# Side-chain choices for a nanobody against YbeY

A tryptophan, the bulkiest of side chains, sits next to an arginine in a helical part of the target, endoribonuclease YbeY from Planctomycetota. The binding site runs from there across several strands to an acidic loop. All structures and binding changes described here were predicted by computation, and none was observed experimentally.

Target sequence: MAAKHHKPIVVISSSQKAVRVPRKRIAELVDFISRREGERIGSADIAFVDSDDMASMNRRWLDHRGPTDVLSFDMGKDEAAPGISAQLVICGPVAAKQAKDRGLDVQYEILLYVTHGLLHLMGYEDHTIRGGARMHAREEELLREFLKSGKRGRP

Starting nanobody: QVQLQESGGGLVQAGGSLRLSCAASGTTFRFYNSGWYRQAPGKQREWVAGIYFTGRTSYADFVKGRFTISRDNAKNTVFLQMNSLKPEDTAVYYCNRQELGDDGDEGPWGKGTQVTVSS

Here is the predicted structure of the unmutated complex.
Amino acid sequence: MAAKHHKPIVVISSSQKAVRVPRKRIAELVDFISRREGERIGSADIAFVDSDDMASMNRRWLDHRGPTDVLSFDMGKDEAAPGISAQLVICGPVAAKQAKDRGLDVQYEILLYVTHGLLHLMGYEDHTIRGGARMHAREEELLREFLKSGKRGRP
Amino acid sequence: QVQLQESGGGLVQAGGSLRLSCAASGTTFRFYNSGWYRQAPGKQREWVAGIYFTGRTSYADFVKGRFTISRDNAKNTVFLQMNSLKPEDTAVYYCNRQELGDDGDEGPWGKGTQVTVSS
Repeated sequence: MAAKHHKPIVVISSSQKAVRVPRKRIAELVDFISRREGERIGSADIAFVDSDDMASMNRRWLDHRGPTDVLSFDMGKDEAAPGISAQLVICGPVAAKQAKDRGLDVQYEILLYVTHGLLHLMGYEDHTIRGGARMHAREEELLREFLKSGKRGRP
Repeated sequence: QVQLQESGGGLVQAGGSLRLSCAASGTTFRFYNSGWYRQAPGKQREWVAGIYFTGRTSYADFVKGRFTISRDNAKNTVFLQMNSLKPEDTAVYYCNRQELGDDGDEGPWGKGTQVTVSS
């Protein structure tokens, strides 16, 4: 018996100008990952911030975190969106720099950061070599599948 | 840590309206989740409404469109507009705020403001 899938509520804010934020694509990716992982995502609140804001957050948190941080929301229950309540923060300038350094499209890097944040909430971890390798491999697999219907360089 | 102050409570007849305010002071960070909670005598504190760092709002079922949470970042204040008040809305109303990156639970909490709805 298959449960009926509910689309996640995805809300995105941006206070940075280093990258264009692909809002529709991110919403599609969140739904895609939820389906592929078999984990219900009720909502995803995602903020794109500048370097000053991200640096301020780093001082408040322990220094063990990547370019995206995953936060749990415990301010109350969202009865309209049961399931995982994802809260992600992405530094636009960091995404731009890392994409440039790796020779990658910044839009791809943004999708990778979102994927990474969601997988953390689903129990993946990257504190160990084995866990990190497993998580990285899954991120790449998910993005490859997500992107294959929109083949790059077609015309 | 921020300090929170609720205000705007009072005595009102059923069907009336009140607007609660939650002002923050101290060192603040503009990316935070905030919520309104209420506690009637002898009952557990219950969530009423929330506003996320993205601006998204959410509400408990019992408000049924009667309450609206909002935020004014310039004033460092969160509001709860309460319309069509009922006697069962009588409670002390608390706000709280959680800045992003804080792995603590609820908090800080304000001191609360009493709302009394007479029939």

Residues are numbered sequentially along each chain, without an antibody numbering scheme. Every mutation was in the nanobody, and each trial was compared with the best design up to that point, called the working design.

## Trial 1: S34N, F53A and L100Y

The mutations were S to N at position 34, F to A at 53 and L to Y at 100. S34 had grazed the target's M75, F53 in CDR2 had packed against D45, A47 and Q87, and L100 in CDR3 against M57 and L71.

The combination was predicted to be severely damaging and was dropped. No reliable pose emerged, though removing one ring and crowding in another could both have spoiled the fit.

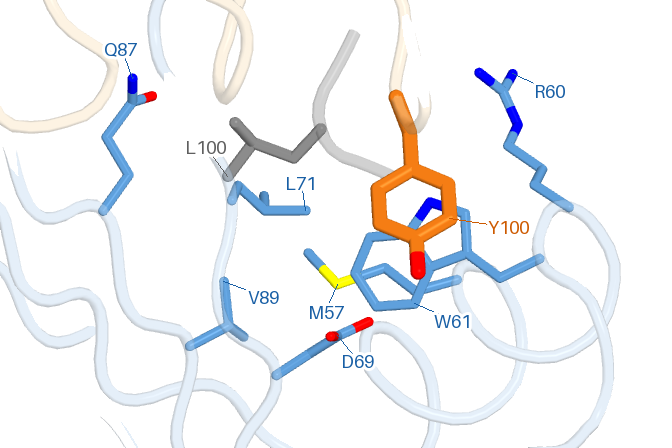
L100Y laid onto the earlier design's pose near the target's M57, L71 and Q87, with the old side chain gray, the new one orange and target residues blue. Dashes in these pictures mark polar contacts in a single prediction; the text follows the consensus of the predictions, so the two can differ.

## Trial 2: F31L and E99S

F became L at position 31 in CDR1, and E became S at 99 in CDR3. F31 had rested on the target's V49 and D53, while E99 had formed a salt bridge with R60.

This variant was less likely to bind, by the model, and was discarded. The pose shifted, L31 lay against D53 and M57, and S99 only brushed S72. Losing the charge pair and the contact with V49 may both have mattered.

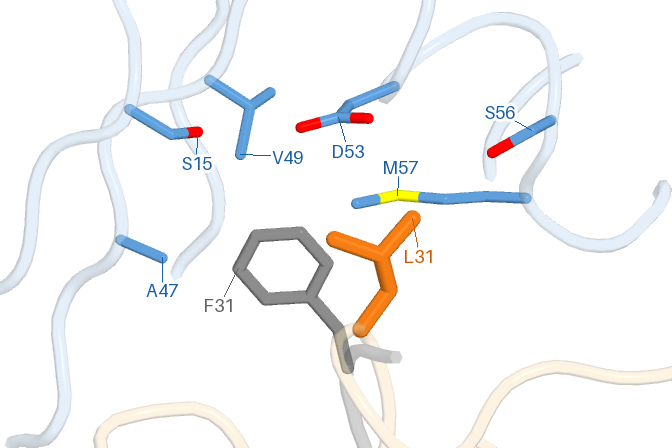
F31L near the target's V49, D53 and M57.

## Trial 3: N33G and E99G

This trial changed N to G at position 33 in CDR1 and E to G at 99. N33 had touched the target's F73 and M75 and hydrogen-bonded to Q87; E99 had paired with R60.

The mutations were predicted to destabilize the complex and were not kept. In a shifted pose, G33 made no lasting contact and G99 formed a backbone hydrogen bond with M75. That bond apparently could not replace the lost side chains.

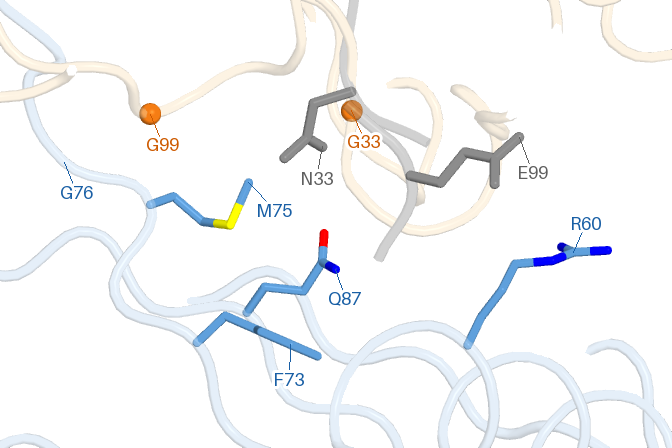
N33G and E99G with the target's R60, F73, M75 and Q87.

## Trial 4: T54I and N96D

T was changed to I at position 54 in CDR2, and N to D at 96 in CDR3. T54 had packed on the target's V11 and D45 and hydrogen-bonded to D45. N96 had no persistent contact.

The model made binding far less likely, so the starting design stayed. Without a dependable pose, the cause remained uncertain: isoleucine lacks threonine's hydroxyl, and the new charge might have disturbed the base of CDR3.

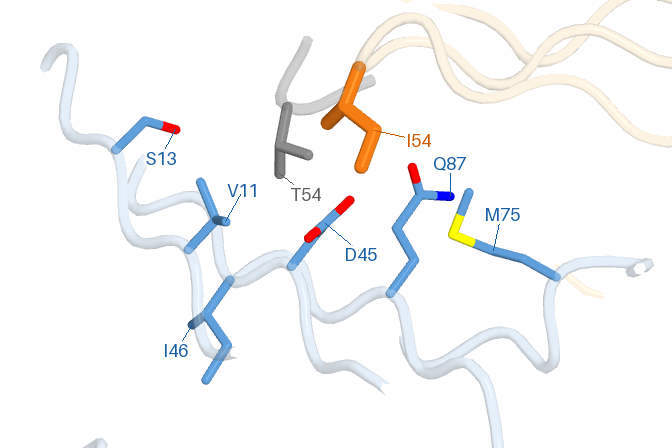
T54I near the target's V11, S13 and D45.

## Trial 5: F53Y and G101R

The changes were F to Y at position 53 and G to R at 101 in CDR3. F53 had covered the target's D45, A47 and Q87, and the backbone of G101 had hydrogen-bonded to W61.

Strong destabilization was predicted, and the pair was rejected. The model found no convincing pose. Tyrosine's hydroxyl may have fitted poorly, or arginine may have been too large to replace glycine.

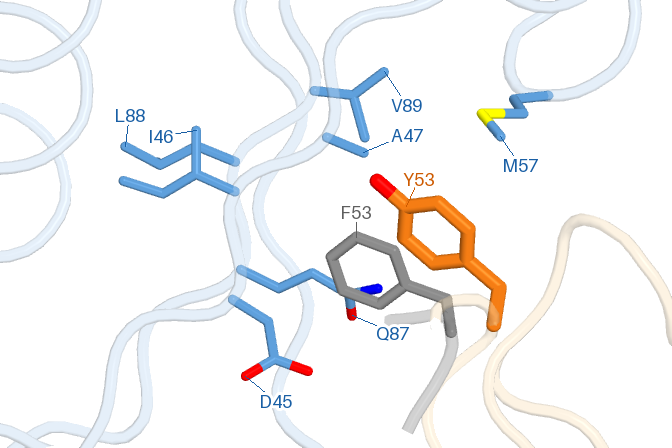
F53Y beside the target's D45, A47 and Q87.

## Trial 6: T27D and R30K

Within CDR1, T became D at position 27 and R became K at 30. T27 had only skimmed the target's R60. R30 had hydrogen-bonded to S15 and formed a salt bridge with D53.

The pair was predicted to be advantageous and entered the working design. D27 made a salt bridge and a backbone hydrogen bond with R60, while K30 kept the bridge to D53. The added charge pair was a plausible reason, although neither mutation was tested alone.

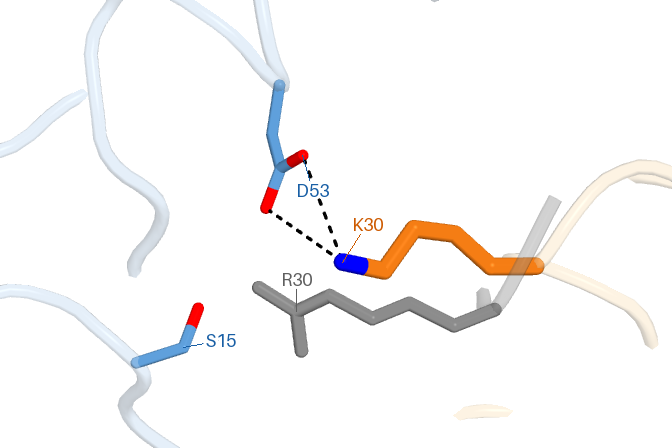
R30K with the target's S15 and D53.

## Trial 7: S58T, D102E and G104P

S was changed to T at position 58 in CDR2, with D to E at 102 and G to P at 104 in CDR3. S58 had grazed the target's D78 and A80, D102 had leaned on W61, and G104 had no stable contact.

The model predicted a more stable complex, and all three were carried forward. T58 packed on A80, E102 stayed against W61, and P104 met M75 and G76. The extra packing probably helped, and proline may also have stiffened CDR3.

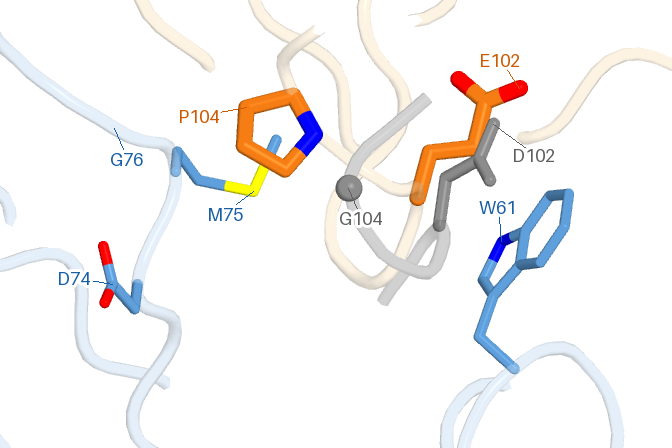
D102E and G104P with the target's W61, M75 and G76.

## Trial 8: Q98R and E106S

In CDR3, Q became R at position 98 and E became S at 106. Q98 had made glancing contact with the target's M75, and E106 had no steady partner.

This variant was more likely to bind, by the model, and became the working design. Contacts at both positions stayed as they were. Elsewhere, the nanobody's Y37 gained packing on E79 and its F29 lost W61, which did not clearly explain the result.

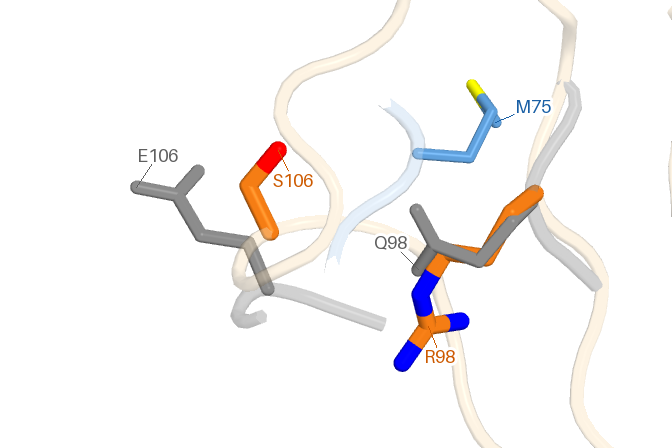
Q98R and E106S, with the target's M75.

## Trial 9: F31L and L100N

The mutations were F to L at position 31 and L to N at 100. In the working design, F31 had touched the target's V49, D53 and M57, and L100 had packed on M57, F73 and M75.

They were predicted to be damaging and were set aside. L31 met M57 and V89, while N100 touched W61 instead of leucine's partners. Polar asparagine probably suited that hydrophobic patch poorly, though F31L had also appeared in an earlier unfavorable pair.

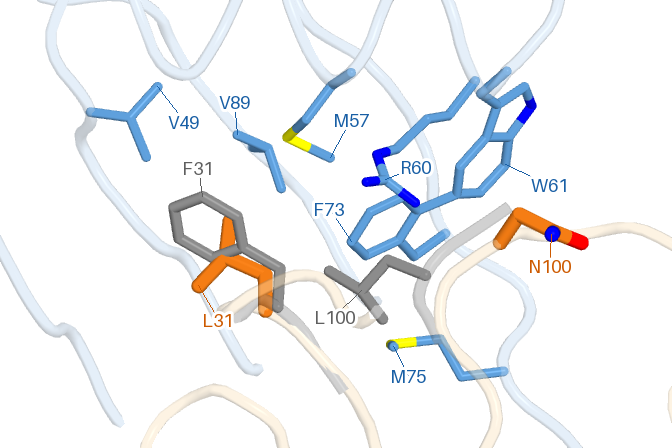
L100N and F31L among the target's V49, M57, W61, F73 and M75.

## Trial 10: Y52W and F53I

In CDR2, Y became W at position 52 and F became I at 53. Y52 had packed on the target's D45 and hydrogen-bonded to D78; F53 had spanned D45, A47 and Q87.

The pair was predicted to destabilize the complex greatly and was not retained. W52 touched D45 and M75 without bonding to D78, and I53 no longer reached D45. The nanobody's D27 also lost its bonds to R60, suggesting that a poorer fit here unsettled the wider interface.

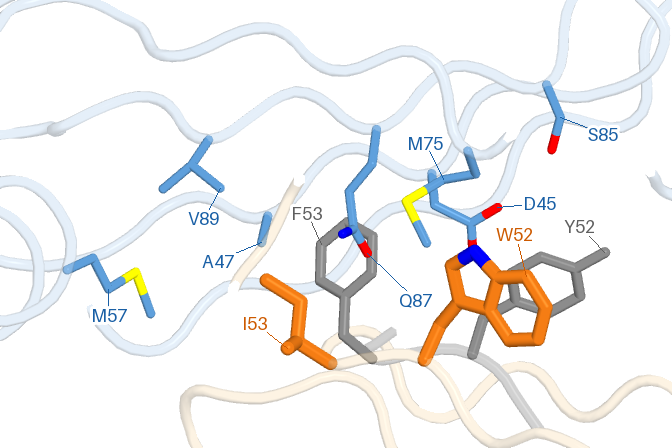
F53I and Y52W near the target's D45, A47, M75 and Q87.

## Trial 11: F53N and G101H

F was changed to N at position 53, and G to H at 101. F53 had lain across the target's D45, A47 and Q87, while G101 had lightly touched W61, F73 and M75.

Binding became much less likely, by the model, and both were discarded. H101 hydrogen-bonded to W61 and packed on W61 and F73, but N53 hardly reached A47 and Q87, and the nanobody's L100 lost M57 and M75. The lost packing seemed to outweigh the gains.

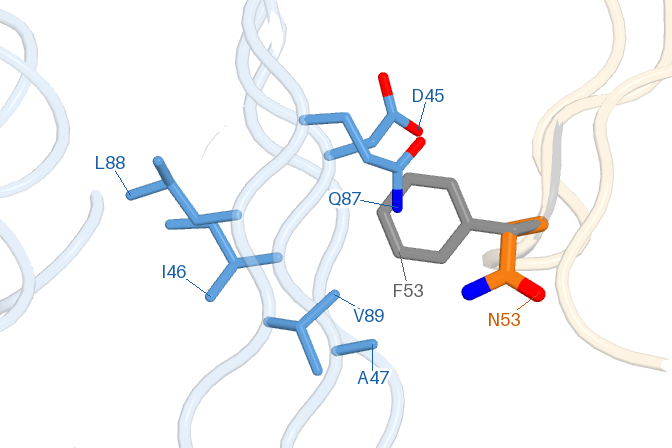
F53N beside the target's D45, A47 and Q87.

## Trial 12: F29L and L100I

This trial changed F to L at position 29 in CDR1 and L to I at 100. F29 had rested on the target's helical S56, M57 and R60, and L100 on M57, F73 and M75.

The predicted damage was large, and the working design stood. L29 had no lasting contact, and I100 retained only F73. Both replacements were hydrophobic, so size and shape probably mattered.

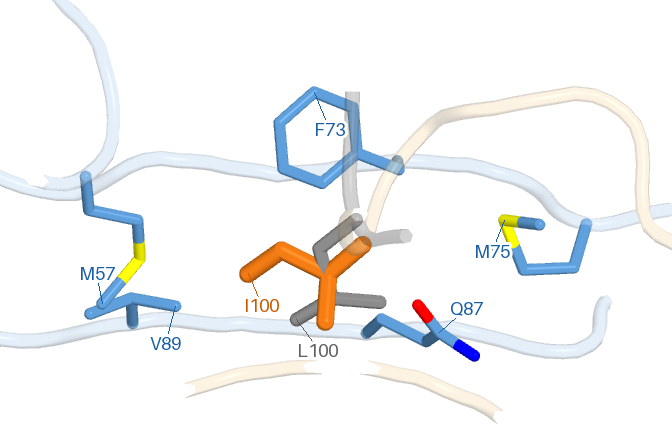
L100I near the target's M57, F73 and M75.

## Trial 13: F29Y and T54V

F became Y at position 29, and T became V at 54. F29 had packed on the target's S56, M57 and R60. T54 had hydrogen-bonded to D45 and touched D45 and I46.

A less stable complex was predicted, so neither was kept. Y29 preserved the packing and added hydrogen bonds to S56 and the backbone of D53 and M57. V54 touched V11, S13 and D45 but, like isoleucine earlier, had no hydroxyl to offer D45. That loss may have outweighed tyrosine's bonds.

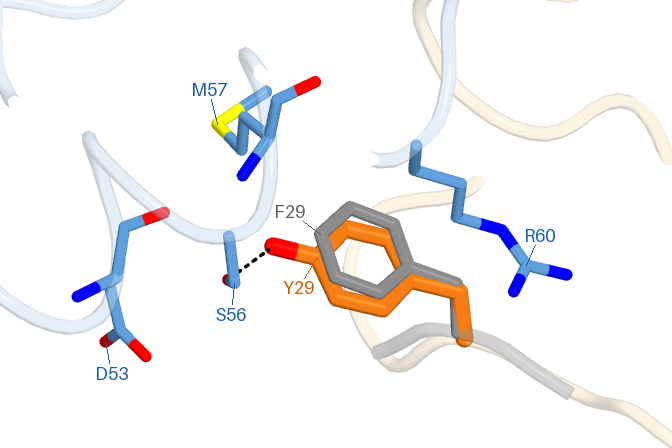
F29Y with the target's D53, S56, M57 and R60.

## Trial 14: D27T, Y52S and E99D

The mutations were D to T at position 27, Y to S at 52 and E to D at 99. D27 and E99 had formed salt bridges with the target's R60, and E99 had also hydrogen-bonded to W61. Y52 had packed on D45 and bonded to D78.

The set was predicted to be highly damaging and was dropped. T27 lost R60, S52 bonded to D45 instead of D78, and D99 held R60 but lost W61. The shorter side chains at 52 and 99 and the missing charge at 27 may all have contributed.

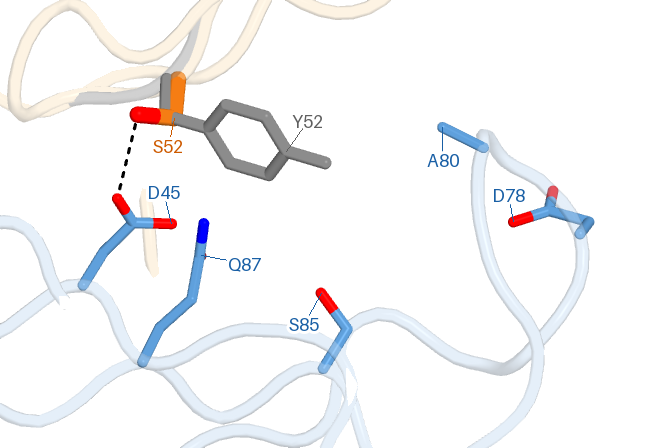
Y52S near the target's D45 and D78.

## Trial 15: R98K and L100I

R was changed to K at position 98, and L to I at 100. R98 had just brushed the target's M75, while L100 had packed on M57, F73 and M75.

By the model, this variant was far less likely to bind, and it was rejected. K98 had no steady contact, and I100 again touched only F73. The repeated loss suggested that isoleucine, which branches nearer the backbone, fitted this patch poorly, though it was never tested alone.

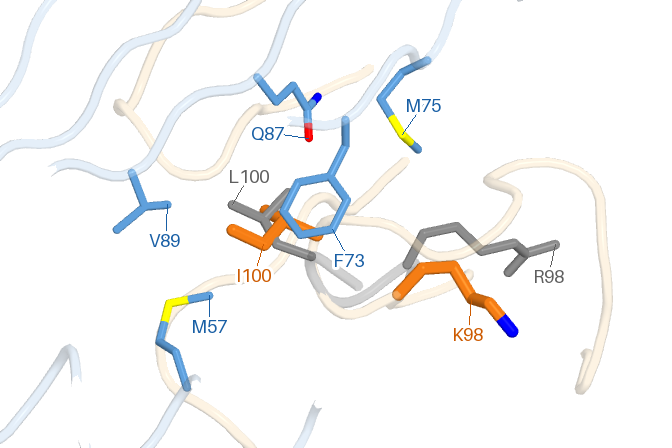
L100I and R98K with the target's M57, F73 and M75.

## The resulting design

The best design came from trial 8 and carried T27D, R30K, S58T, Q98R, D102E, G104P and E106S. Its interface was modelled with confidence, and it was predicted to be far more likely to bind than the start.

Final nanobody: QVQLQESGGGLVQAGGSLRLSCAASGDTFKFYNSGWYRQAPGKQREWVAGIYFTGRTTYADFVKGRFTISRDNAKNTVFLQMNSLKPEDTAVYYCNRRELGEDPDSGPWGKGTQVTVSS

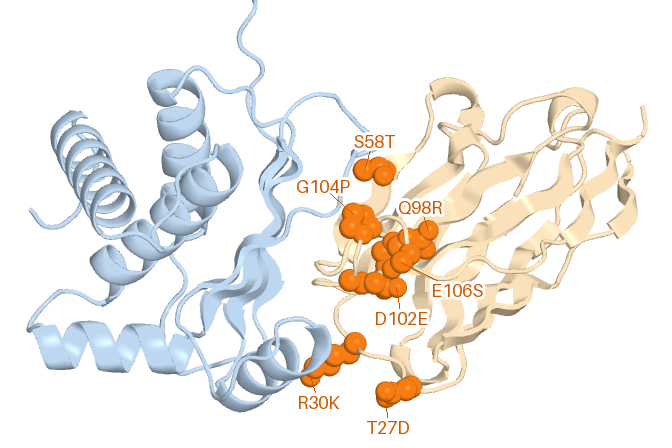
The whole final complex, with the target pale blue, the nanobody pale orange and side chains that differ from the start as orange spheres.

## What this target wants from a binder

Because mutations came in groups, each preference is an inference. Along the target's helical face, the predictions favored acidic D27 and E99 facing R60, with glutamate long enough to reach W61, and a positive residue at position 30 facing D53. They favored phenylalanines at 29 and 31 around M57, and leucine at 100 spanning M57, F73 and M75.

On the target's strands, the model preferred F53 over D45, A47 and Q87, with the hydroxyl of T54 bonded to D45. The nanobody's N33 bonded to Q87, and its R56 paired with D45. At the target's loop, the favored design used Y52 to reach D78, with packing from T58, P104 and the framework aromatics Y37 and W47.

The predictions argued against replacing F53 or L100, even with similar residues, and against shrinking the CDR1 rings, removing the hydroxyl at 54 or giving up the acids facing R60.